# Reading an antibody interface on an HMA domain

A single histidine stood out on the strand face of this binding site, with hydrophobic side chains and small serines for company. The target was an HMA domain-containing protein from unclassified Actinomycetota, possibly just one domain of it, and the binder was an antibody Fv.

Target: MDAVHIRTHGLEDDECAARVEMSICHLDGVASVIAVKSLDITSVLYFEDRVAPEDLLRAVRDAGFDAEIVRPEALAVAS

Starting design: VH: QVQLVQSGAEVKKPGASVKVSCETSGYTFTDHSISWVRQAPGHGLEWMGWINTNNGDTNYAQKLQGRVTMTTDTSTSTAYMELRSLRSDDTAVYYCARGELFSLLPGYWGQGTLVTVSS VL: DIQMTQSPSSVSASVGDRVTITCRASQGIYGYFAWFQHKPGKAPKLLIYAADELQSGVPSRFSGSGSGTDFTLTISSLQPEDFATYYCQQLEGDPFTFGQGTRLEIK

The two are predicted to dock like this:
Amino acid sequence: MDAVHIRTHGLEDDECAARVEMSICHLDGVASVIAVKSLDITSVLYFEDRVAPEDLLRAVRDAGFDAEIVRPEALAVAS
Amino acid sequence: QVQLVQSGAEVKKPGASVKVSCETSGYTFTDHSISWVRQAPGHGLEWMGWINTNNGDTNYAQKLQGRVTMTTDTSTSTAYMELRSLRSDDTAVYYCARGELFSLLPGYWGQGTLVTVSS
Amino acid sequence: DIQMTQSPSSVSASVGDRVTITCRASQGIYGYFAWFQHKPGKAPKLLIYAADELQSGVPSRFSGSGSGTDFTLTISSLQPEDFATYYCQQLEGDPFTFGQGTRLEIK
């Protein structure tokens, strides 16, 4: 099981967060999703043999959000 | 109201197995995951593993791999944790906890089950 | 494994004080960070999730902050019922480890 972090522009309120979470939570191989409003990040725990990060990114975009995958180096610098 | 009610305290000998039950109510069982956490006397909390109640996917702490099995019975809305080949350092209070709607974050907890392993 | 190191190990404070507890992760954490309160004889209680989101039913005197490796739980005005041990947890990478705990004692 692995984690991916998706920059999700415009996570302004709980309704936006819930919309993103709903678009991902039922995808096969997704274990957990949290849309973090304070960071504009959607964090997903998934089984890497059943779903790809690109599929998760597409689901965020289909929910109506500009999005890109966050690289681990960017997190370490931002802390 | 969400409730998680665990089975009663158990006393076991080294080498035996224990199966703790976690009966849930007040919500749709398959919409939320179940995690298991234990606390040995004088120690902090230790995560043991997790089960997806909808499809049966599991993820176990590596130190327990091969000794632990987590299962569910959707007809009774009950989760189970079995720990095999018990050792004295498995003496702990065992908790089940329900994840949030979309996440593994344990928002609701059972009352705990004391398992004592002694010769 | 991601190690979670809390400080201080214990703290003694008076009713009305502002108390701050910290948790440092051995590697970066995004949204999978939580704080729990644990009182003797009771189940743990989720206080804060996603580093800064207050769980329903938790008093507003509790707040969380931080990102990356450094996280903070703050109680803005300590109450007698806040006597407990506080734990951080990460769910970023398995095993989903807890910090060692911070025991809060009321003077």

Nothing was measured in a lab: every structure was predicted, and every outcome was judged by computation. Binder residues carry H: or L: for the heavy or light chain, numbered sequentially along each chain rather than by an antibody scheme. Residues without a prefix belong to the target.

At the start, CDR-L1 lay across the strands around H5 and S43. CDR-H3 bonded to S32 and V33 and reached the helix bearing E21, while CDR-H2 met F47 and R50. Each variant was built on the best design so far and compared with it.

## 1. CDR-H3 with two light-chain loops

Should H:F102I, H:L104Q, L:G28W and L:D52G be made, the prediction ran, recognition of the target would deteriorate sharply. H:I102 kept the backbone hydrogen bond to V33 but no longer reached M22. H:Q104 stopped packing against S32, and L:G52 had no side chain to bond with S38. Packing on I34 also thinned. L:W28 found A76, but this apparently did not compensate, and the starting design was kept.

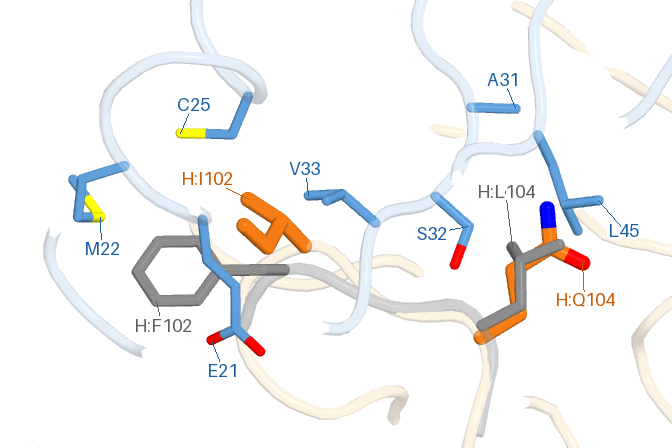
H:F102I and H:L104Q near E21, M22, C25, S32 and V33, with old side chains gray, new ones orange and target residues blue. The close-ups each come from a single predicted structure, whose polar contacts are dashed; the text goes by what most predictions agree on, which may be fewer bonds.

## 2. Positions 57, 103, 28 and 32

Upon H:D57E, H:S103K, L:G28S and L:Y32W, the modelled complex formed far less readily. No reliable arrangement emerged, so only the old contacts offered clues. L:Y32 had fitted among S32, I34, S43 and L45, hydrogen bonding to the target's backbone. Tryptophan may have been too bulky there, although the longer side chains facing R50 and I34 were also suspects.

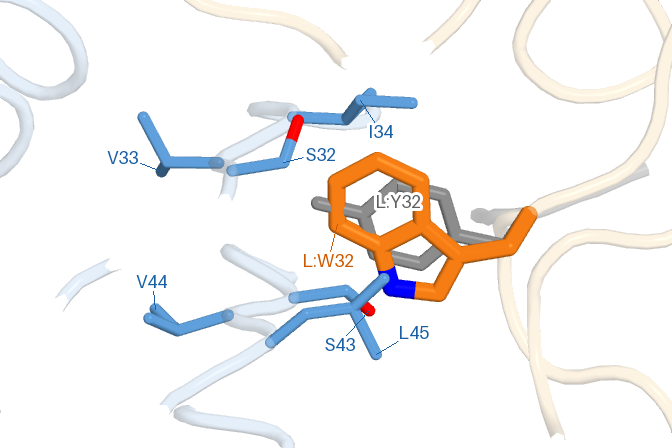
L:Y32W beside S32, V33, I34, S43 and L45.

## 3. Neighbors in CDR-L1, and position 103

In terms of predicted binding, H:S103A, L:I29L and L:Y30Q made the binder far inferior to the starting design. Again its placement was uncertain. L:Y30 had covered H5, I41, V70 and L75, a largely hydrophobic patch that polar glutamine would plausibly suit poorly. The effects of the other two mutations could not be separated out.

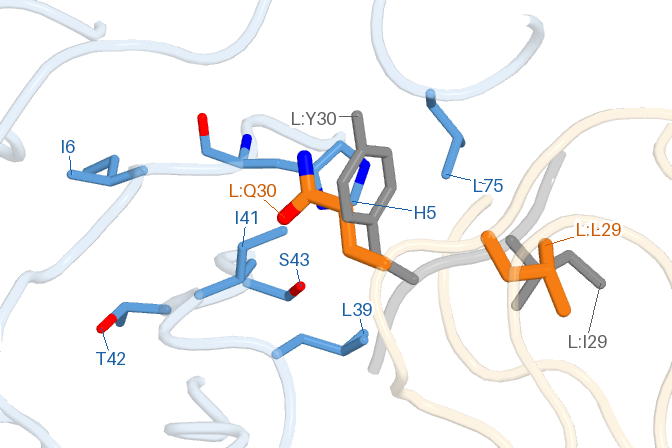
L:Y30Q and L:I29L near H5, I41 and L75, with the variant laid onto the earlier design's pose.

## 4. Three aromatic residues

After H:F102N, L:Y30F and L:Y32M, the binder showed a gain in predicted affinity over the starting design. L:F30 covered the same patch as tyrosine, so the hydroxyl looked dispensable. L:M32 surrendered the tyrosine's hydrogen bonds but packed against S32, S43, V44 and L45, perhaps because a flexible chain settled well on the strands. H:N102 left M22 while keeping E21, C25 and the backbone bond to V33.

The bond from L:G31 to S43 disappeared too, so the contacts did not readily explain the gain. All three mutations were carried forward.

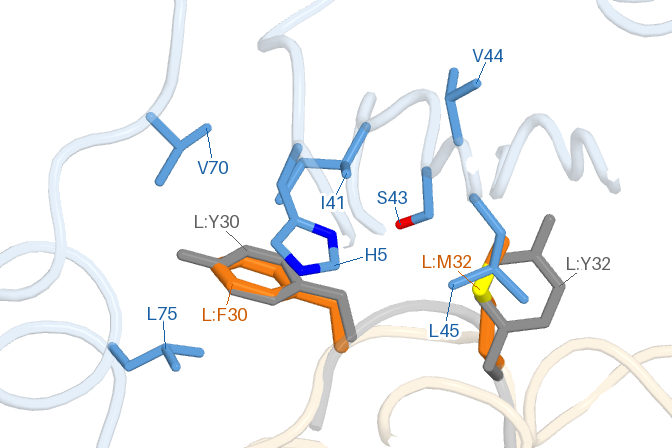
L:Y32M and L:Y30F against H5, I41, S43, L45, V70 and L75.

## 5. A run of CDR-L1 residues

With L:G28D, L:I29P and L:F30L in place, recognition of the target was expected to deteriorate. L:L30 retained H5 and made a backbone hydrogen bond to S43, but let go of I41, V70 and L75. L:D28 found no lasting partner, and L:P29 only grazed H5. Uncovering the hydrophobic patch was a likely cost, whether caused by the smaller leucine or by proline reshaping the loop. Variant 4 remained the best design so far.

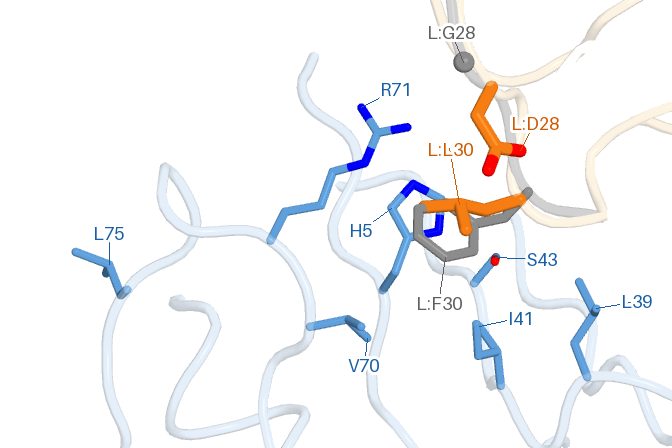
L:F30L and L:G28D near H5, I41, S43, V70 and L75.

## 6. CDR-H2 and CDR-L1

Upon H:N55E, L:F30L and L:M32S, the complex was predicted to form much less readily. Where methionine had lain across the strands, the short L:S32 merely brushed I34 and S43, probably leaving space unfilled. L:L30 lost I41. H:E55 gained a salt bridge with R50 but also approached D28, whose negative charge may have offset that attraction.

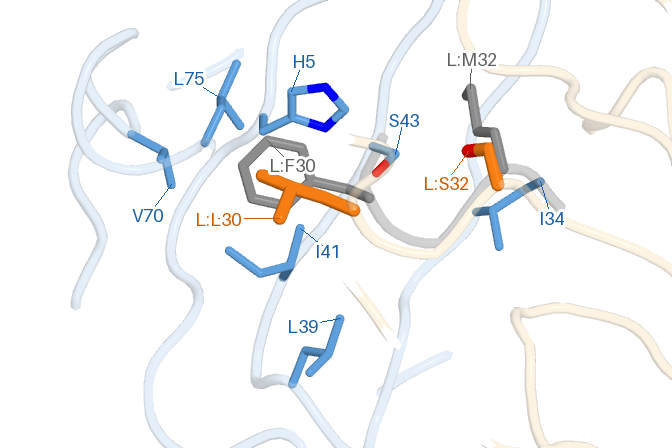
L:F30L and L:M32S near H5, I34, I41, S43 and L75.

## 7. Heavy-chain positions 50, 102 and 103

As modelled, H:W50V, H:N102L and H:S103F left the binder far inferior to variant 4 at binding the target. No dependable complex was obtained. H:W50 had spread its broad ring over A31 and F47, an area valine could hardly cover. Phenylalanine in place of the small H:S103 might also have crowded I34.

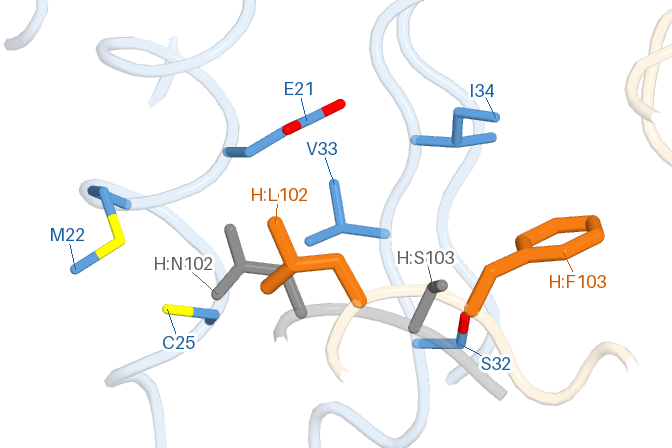
H:N102L and H:S103F near E21, C25, V33 and I34.

## 8. CDR-H3 and CDR-L2

After H:N102Y, H:L105M and L:A50F, the binder showed a large loss in computed affinity. H:Y102 restored the contact with M22 and kept the V33 bond. However, H:M105 came away from I34, L:F50 packed on I34 instead of the alanine's partner V36, and the salt bridge from L:E53 to K37 vanished. The added bulk may have disturbed how the loops shared this surface.

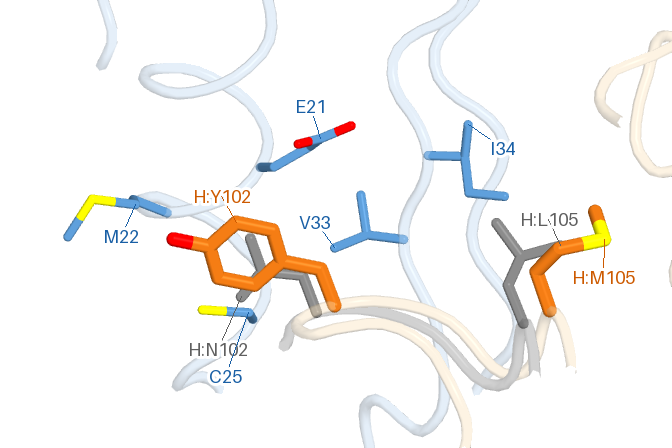
H:N102Y and H:L105M near E21, M22, C25 and I34.

## 9. Four positions across both chains

Should H:D57E, H:N102Q, H:S103T and L:A50F be made, recognition was forecast to deteriorate severely. The binder could not be placed with confidence. The heavy-chain mutations each added just one carbon, at residues that had met R50, E21 and I34, while L:A50F put a ring where a methyl group had met V36. Close-fitting positions may have had little room to spare, but no single cause was identifiable.

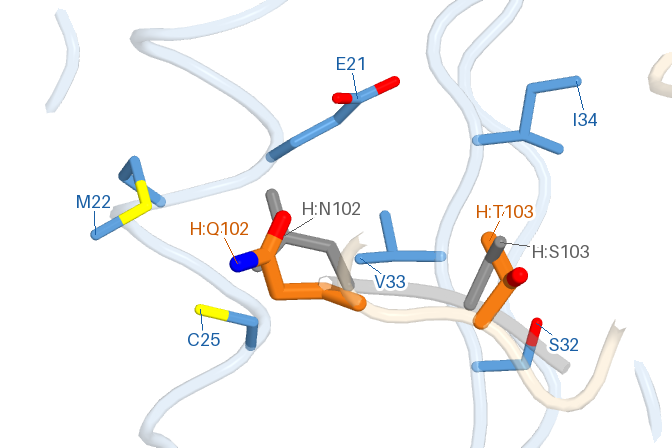
H:N102Q and H:S103T near E21, C25, V33 and I34.

## 10. All three light-chain loops

Upon L:F30L, L:E53K and L:F96T, the predicted complex formed far less readily. The charge reversal exchanged a salt bridge with K37 for one with D14 and removed a repulsion from D14, which looked reasonable locally. Yet L:T96 abandoned M1 and L45, L:L30 lost V70, and H:L105 left I34. The missing hydrophobic packing probably mattered more. Variant 4 still stood.

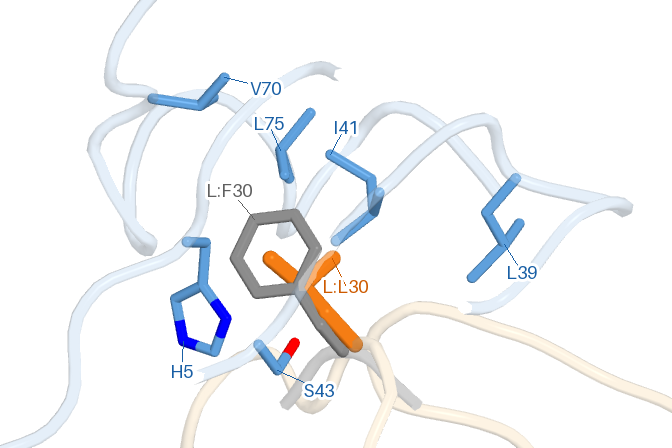
L:F30L near H5, I41, V70 and L75.

## 11. Positions 53, 31 and 94

In terms of predicted binding, H:T53P, L:G31H and L:D94S made the binder superior to variant 4. Glycine had only skimmed the target, whereas L:H31 packed on L39 and I41 and hydrogen bonded to S43. A ring with polar nitrogens suited a spot where hydrophobic residues bordered a hydroxyl. H:P53 made no steady contact, and L:S94 grazed M1.

Elsewhere, H:N102 gained a hydrogen bond to E21, L:E53 gained one to S38, and L:M32 reached H5, while packing on M1, V44 and V70 diminished. The histidine was the most visible explanation, though it was not tested alone. All three mutations were carried forward.

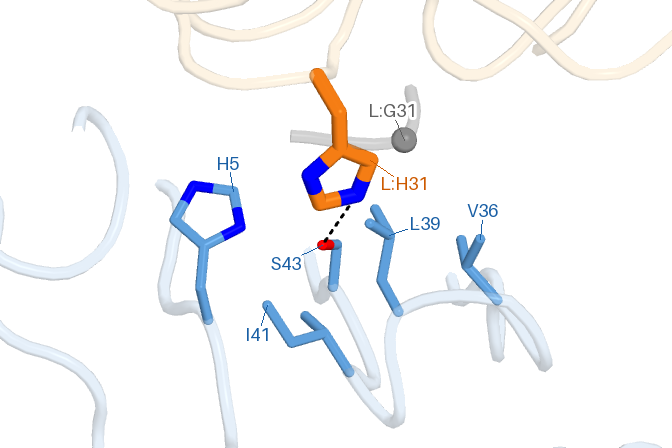
L:G31H beside L39, I41 and S43.

## 12. CDR-L3 with position 30

After L:F30L, L:E92D, L:S94D and L:F96P, the binder showed a steep loss in expected affinity relative to variant 11. L:L30 held the same partners as phenylalanine, H5 and L75, which directed suspicion toward CDR-L3. L:D92, one methylene shorter than glutamate, no longer hydrogen bonded to H5. L:P96 lost M1 and L45, and L:D94 touching M1 seemed a poor replacement.

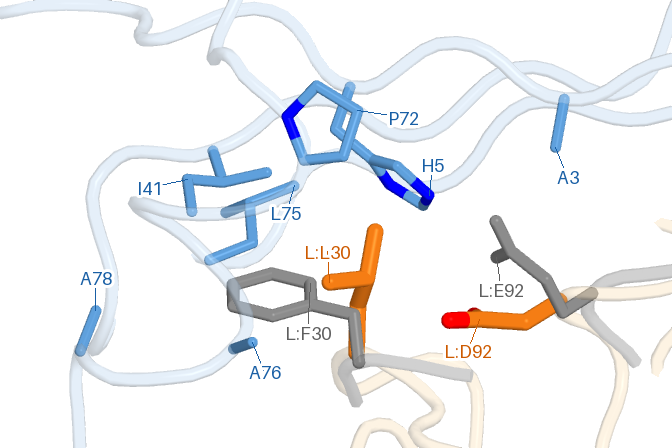
L:F30L and L:E92D near A3, H5 and L75.

## 13. Four separate loops

With H:D57N, L:F30M, L:D52P and L:S94L, recognition of the target was predicted to deteriorate greatly. L:M30 added P72 to its partners, L:L94 packed on M1, and L:P52 brushed S38 as aspartate had. The clear casualty was the salt bridge to R50, which neutral H:N57 could not form. That pointed to the value of the charge, although proline might also have strained CDR-L2.

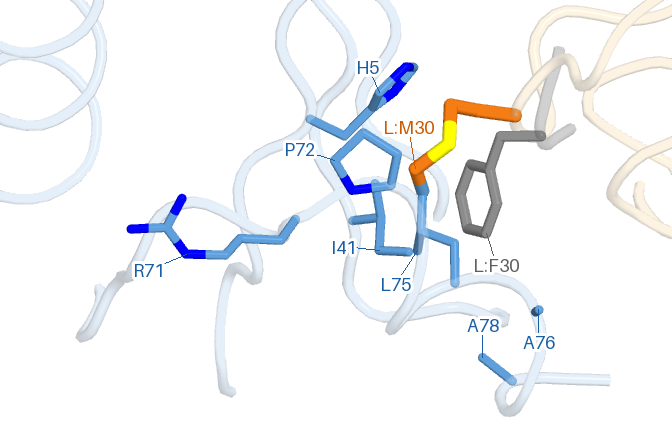
L:F30M near H5, P72 and L75.

## 14. Three starting residues revisited

Upon H:P53T, L:F30Y and L:H31G, the modelled complex formed less readily than with variant 11. L:Y30 recovered I41 and V70, and H:T53 stayed off the target. L:G31, however, lost the histidine's packing on L39 and I41 and its bond to S43, and the bond from H:N102 to E21 went as well. This supported a role for L:H31 without isolating it.

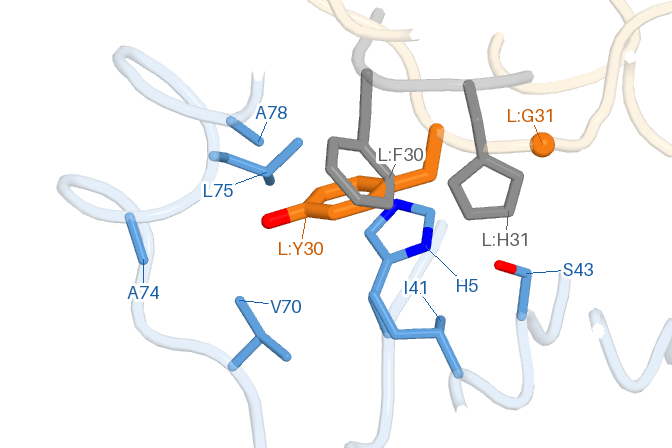
L:F30Y and L:H31G near H5, I41, S43, V70 and L75.

## 15. Positions 102, 31 and 91

By the prediction, H:N102Y, L:H31P and L:L91G made the binder far inferior to variant 11 at binding the target. H:Y102 traded the hydrogen bond to E21 for packing that extended to M22. L:P31 touched V36 and S43 but could not donate a hydrogen bond, and both L:F30 and L:M32 slipped off H5. L:G91 grazed L45 as leucine had. Lost polar contacts and a shifted CDR-L1 were plausible causes.

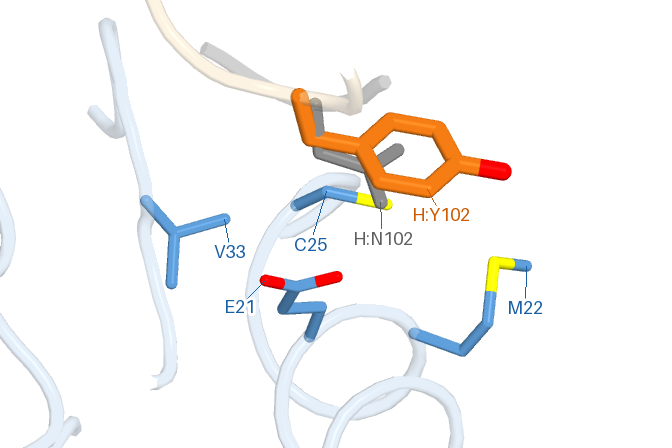
H:N102Y against E21, M22, C25 and V33.

## 16. Moving charges

After H:D57P, H:S103D and L:E53M, the binder showed a large loss in predicted affinity. H:P57 packed on F47 but gave up the R50 salt bridge, and L:M53 lost V36 and the bond to S38. H:D103 left I34, a poor neighbor for a carboxylate. The unchanged H:N102 also lost E21, C25 and V33, suggesting that CDR-H3 had been displaced. New packing on M1, V36 and L45 apparently could not make up for this.

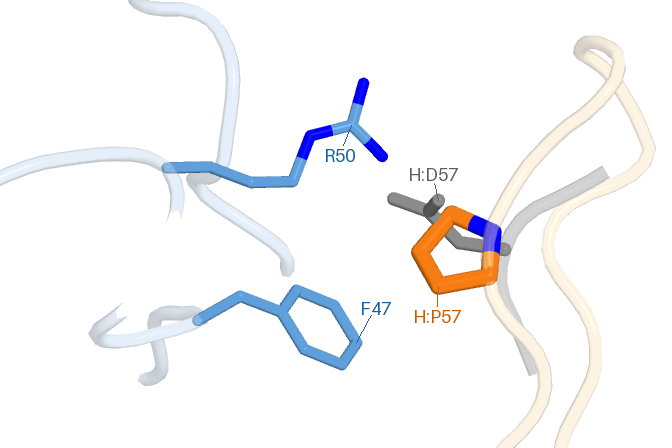
H:D57P near F47 and R50, with the old binder laid onto the new pose.

## 17. Around the contact surface

Should H:N54G, H:E100L, H:L105I and L:G93S be made, the prediction ran, recognition would improve over variant 11. None of these positions had steadily touched the target, and afterward only H:I105 even brushed I34. The framework residue L:Y49 took up packing on I34 as H:S103 released it. The contacts explained little here, and altered loop shape or removal of the H:E100 charge remained conjectures. All four mutations were kept.

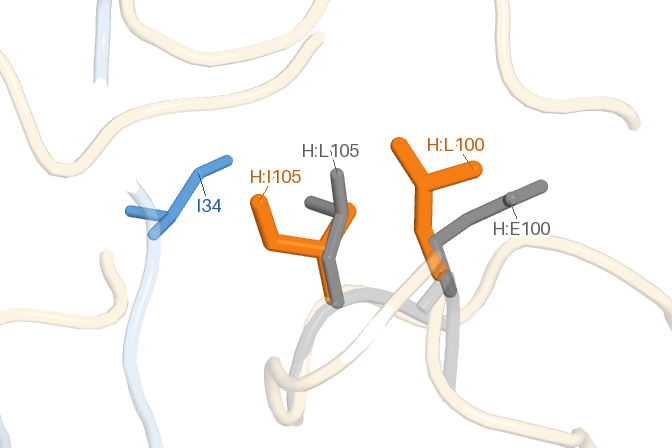
H:L105I and H:E100L, shown with I34.

## What the predictions favored

Variant 17, which accumulated the mutations of variants 4, 11 and 17, was the best design overall. Its predicted binding was far better than that of the start, and its interface was modelled with confidence.

Final design: VH: QVQLVQSGAEVKKPGASVKVSCETSGYTFTDHSISWVRQAPGHGLEWMGWINPGNGDTNYAQKLQGRVTMTTDTSTSTAYMELRSLRSDDTAVYYCARGLLNSLIPGYWGQGTLVTVSS VL: DIQMTQSPSSVSASVGDRVTITCRASQGIFHMFAWFQHKPGKAPKLLIYAADELQSGVPSRFSGSGSGTDFTLTISSLQPEDFATYYCQQLESSPFTFGQGTRLEIK

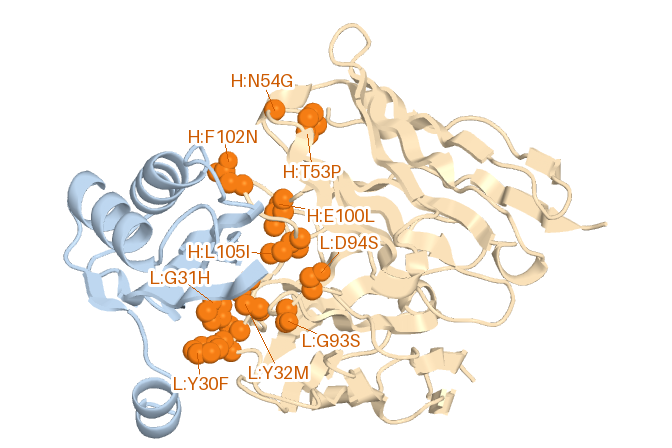
The whole final complex, with the target pale blue, the binder pale orange and side chains differing from the start as orange spheres.

Because mutations always came in groups, each preference was an inference. In CDR-L1, the predictions favored an aromatic ring at L:30 over H5 and L75, histidine at L:31 to cover L39 and I41 while bonding to S43, and a flexible hydrophobic chain at L:32. In CDR-H3, they favored asparagine at H:102, bonding to E21 and the V33 backbone, followed by a small serine at H:103 and leucine at H:104 against A31 and S32.

Around these, the favored designs kept H:W50 on A31 and F47, L:F96 on M1 and L45, and the small L:A50 on V36. They also kept acidic side chains of suitable reach: H:D57 for R50, L:E92 for H5 and L:E53 for S38.

The changes to avoid, according to the predictions, were added bulk at H:103 or L:50, removal of the rings at H:50, L:30 or L:96, shrinking L:31 or L:32, and giving up those acidic contacts for extra packing.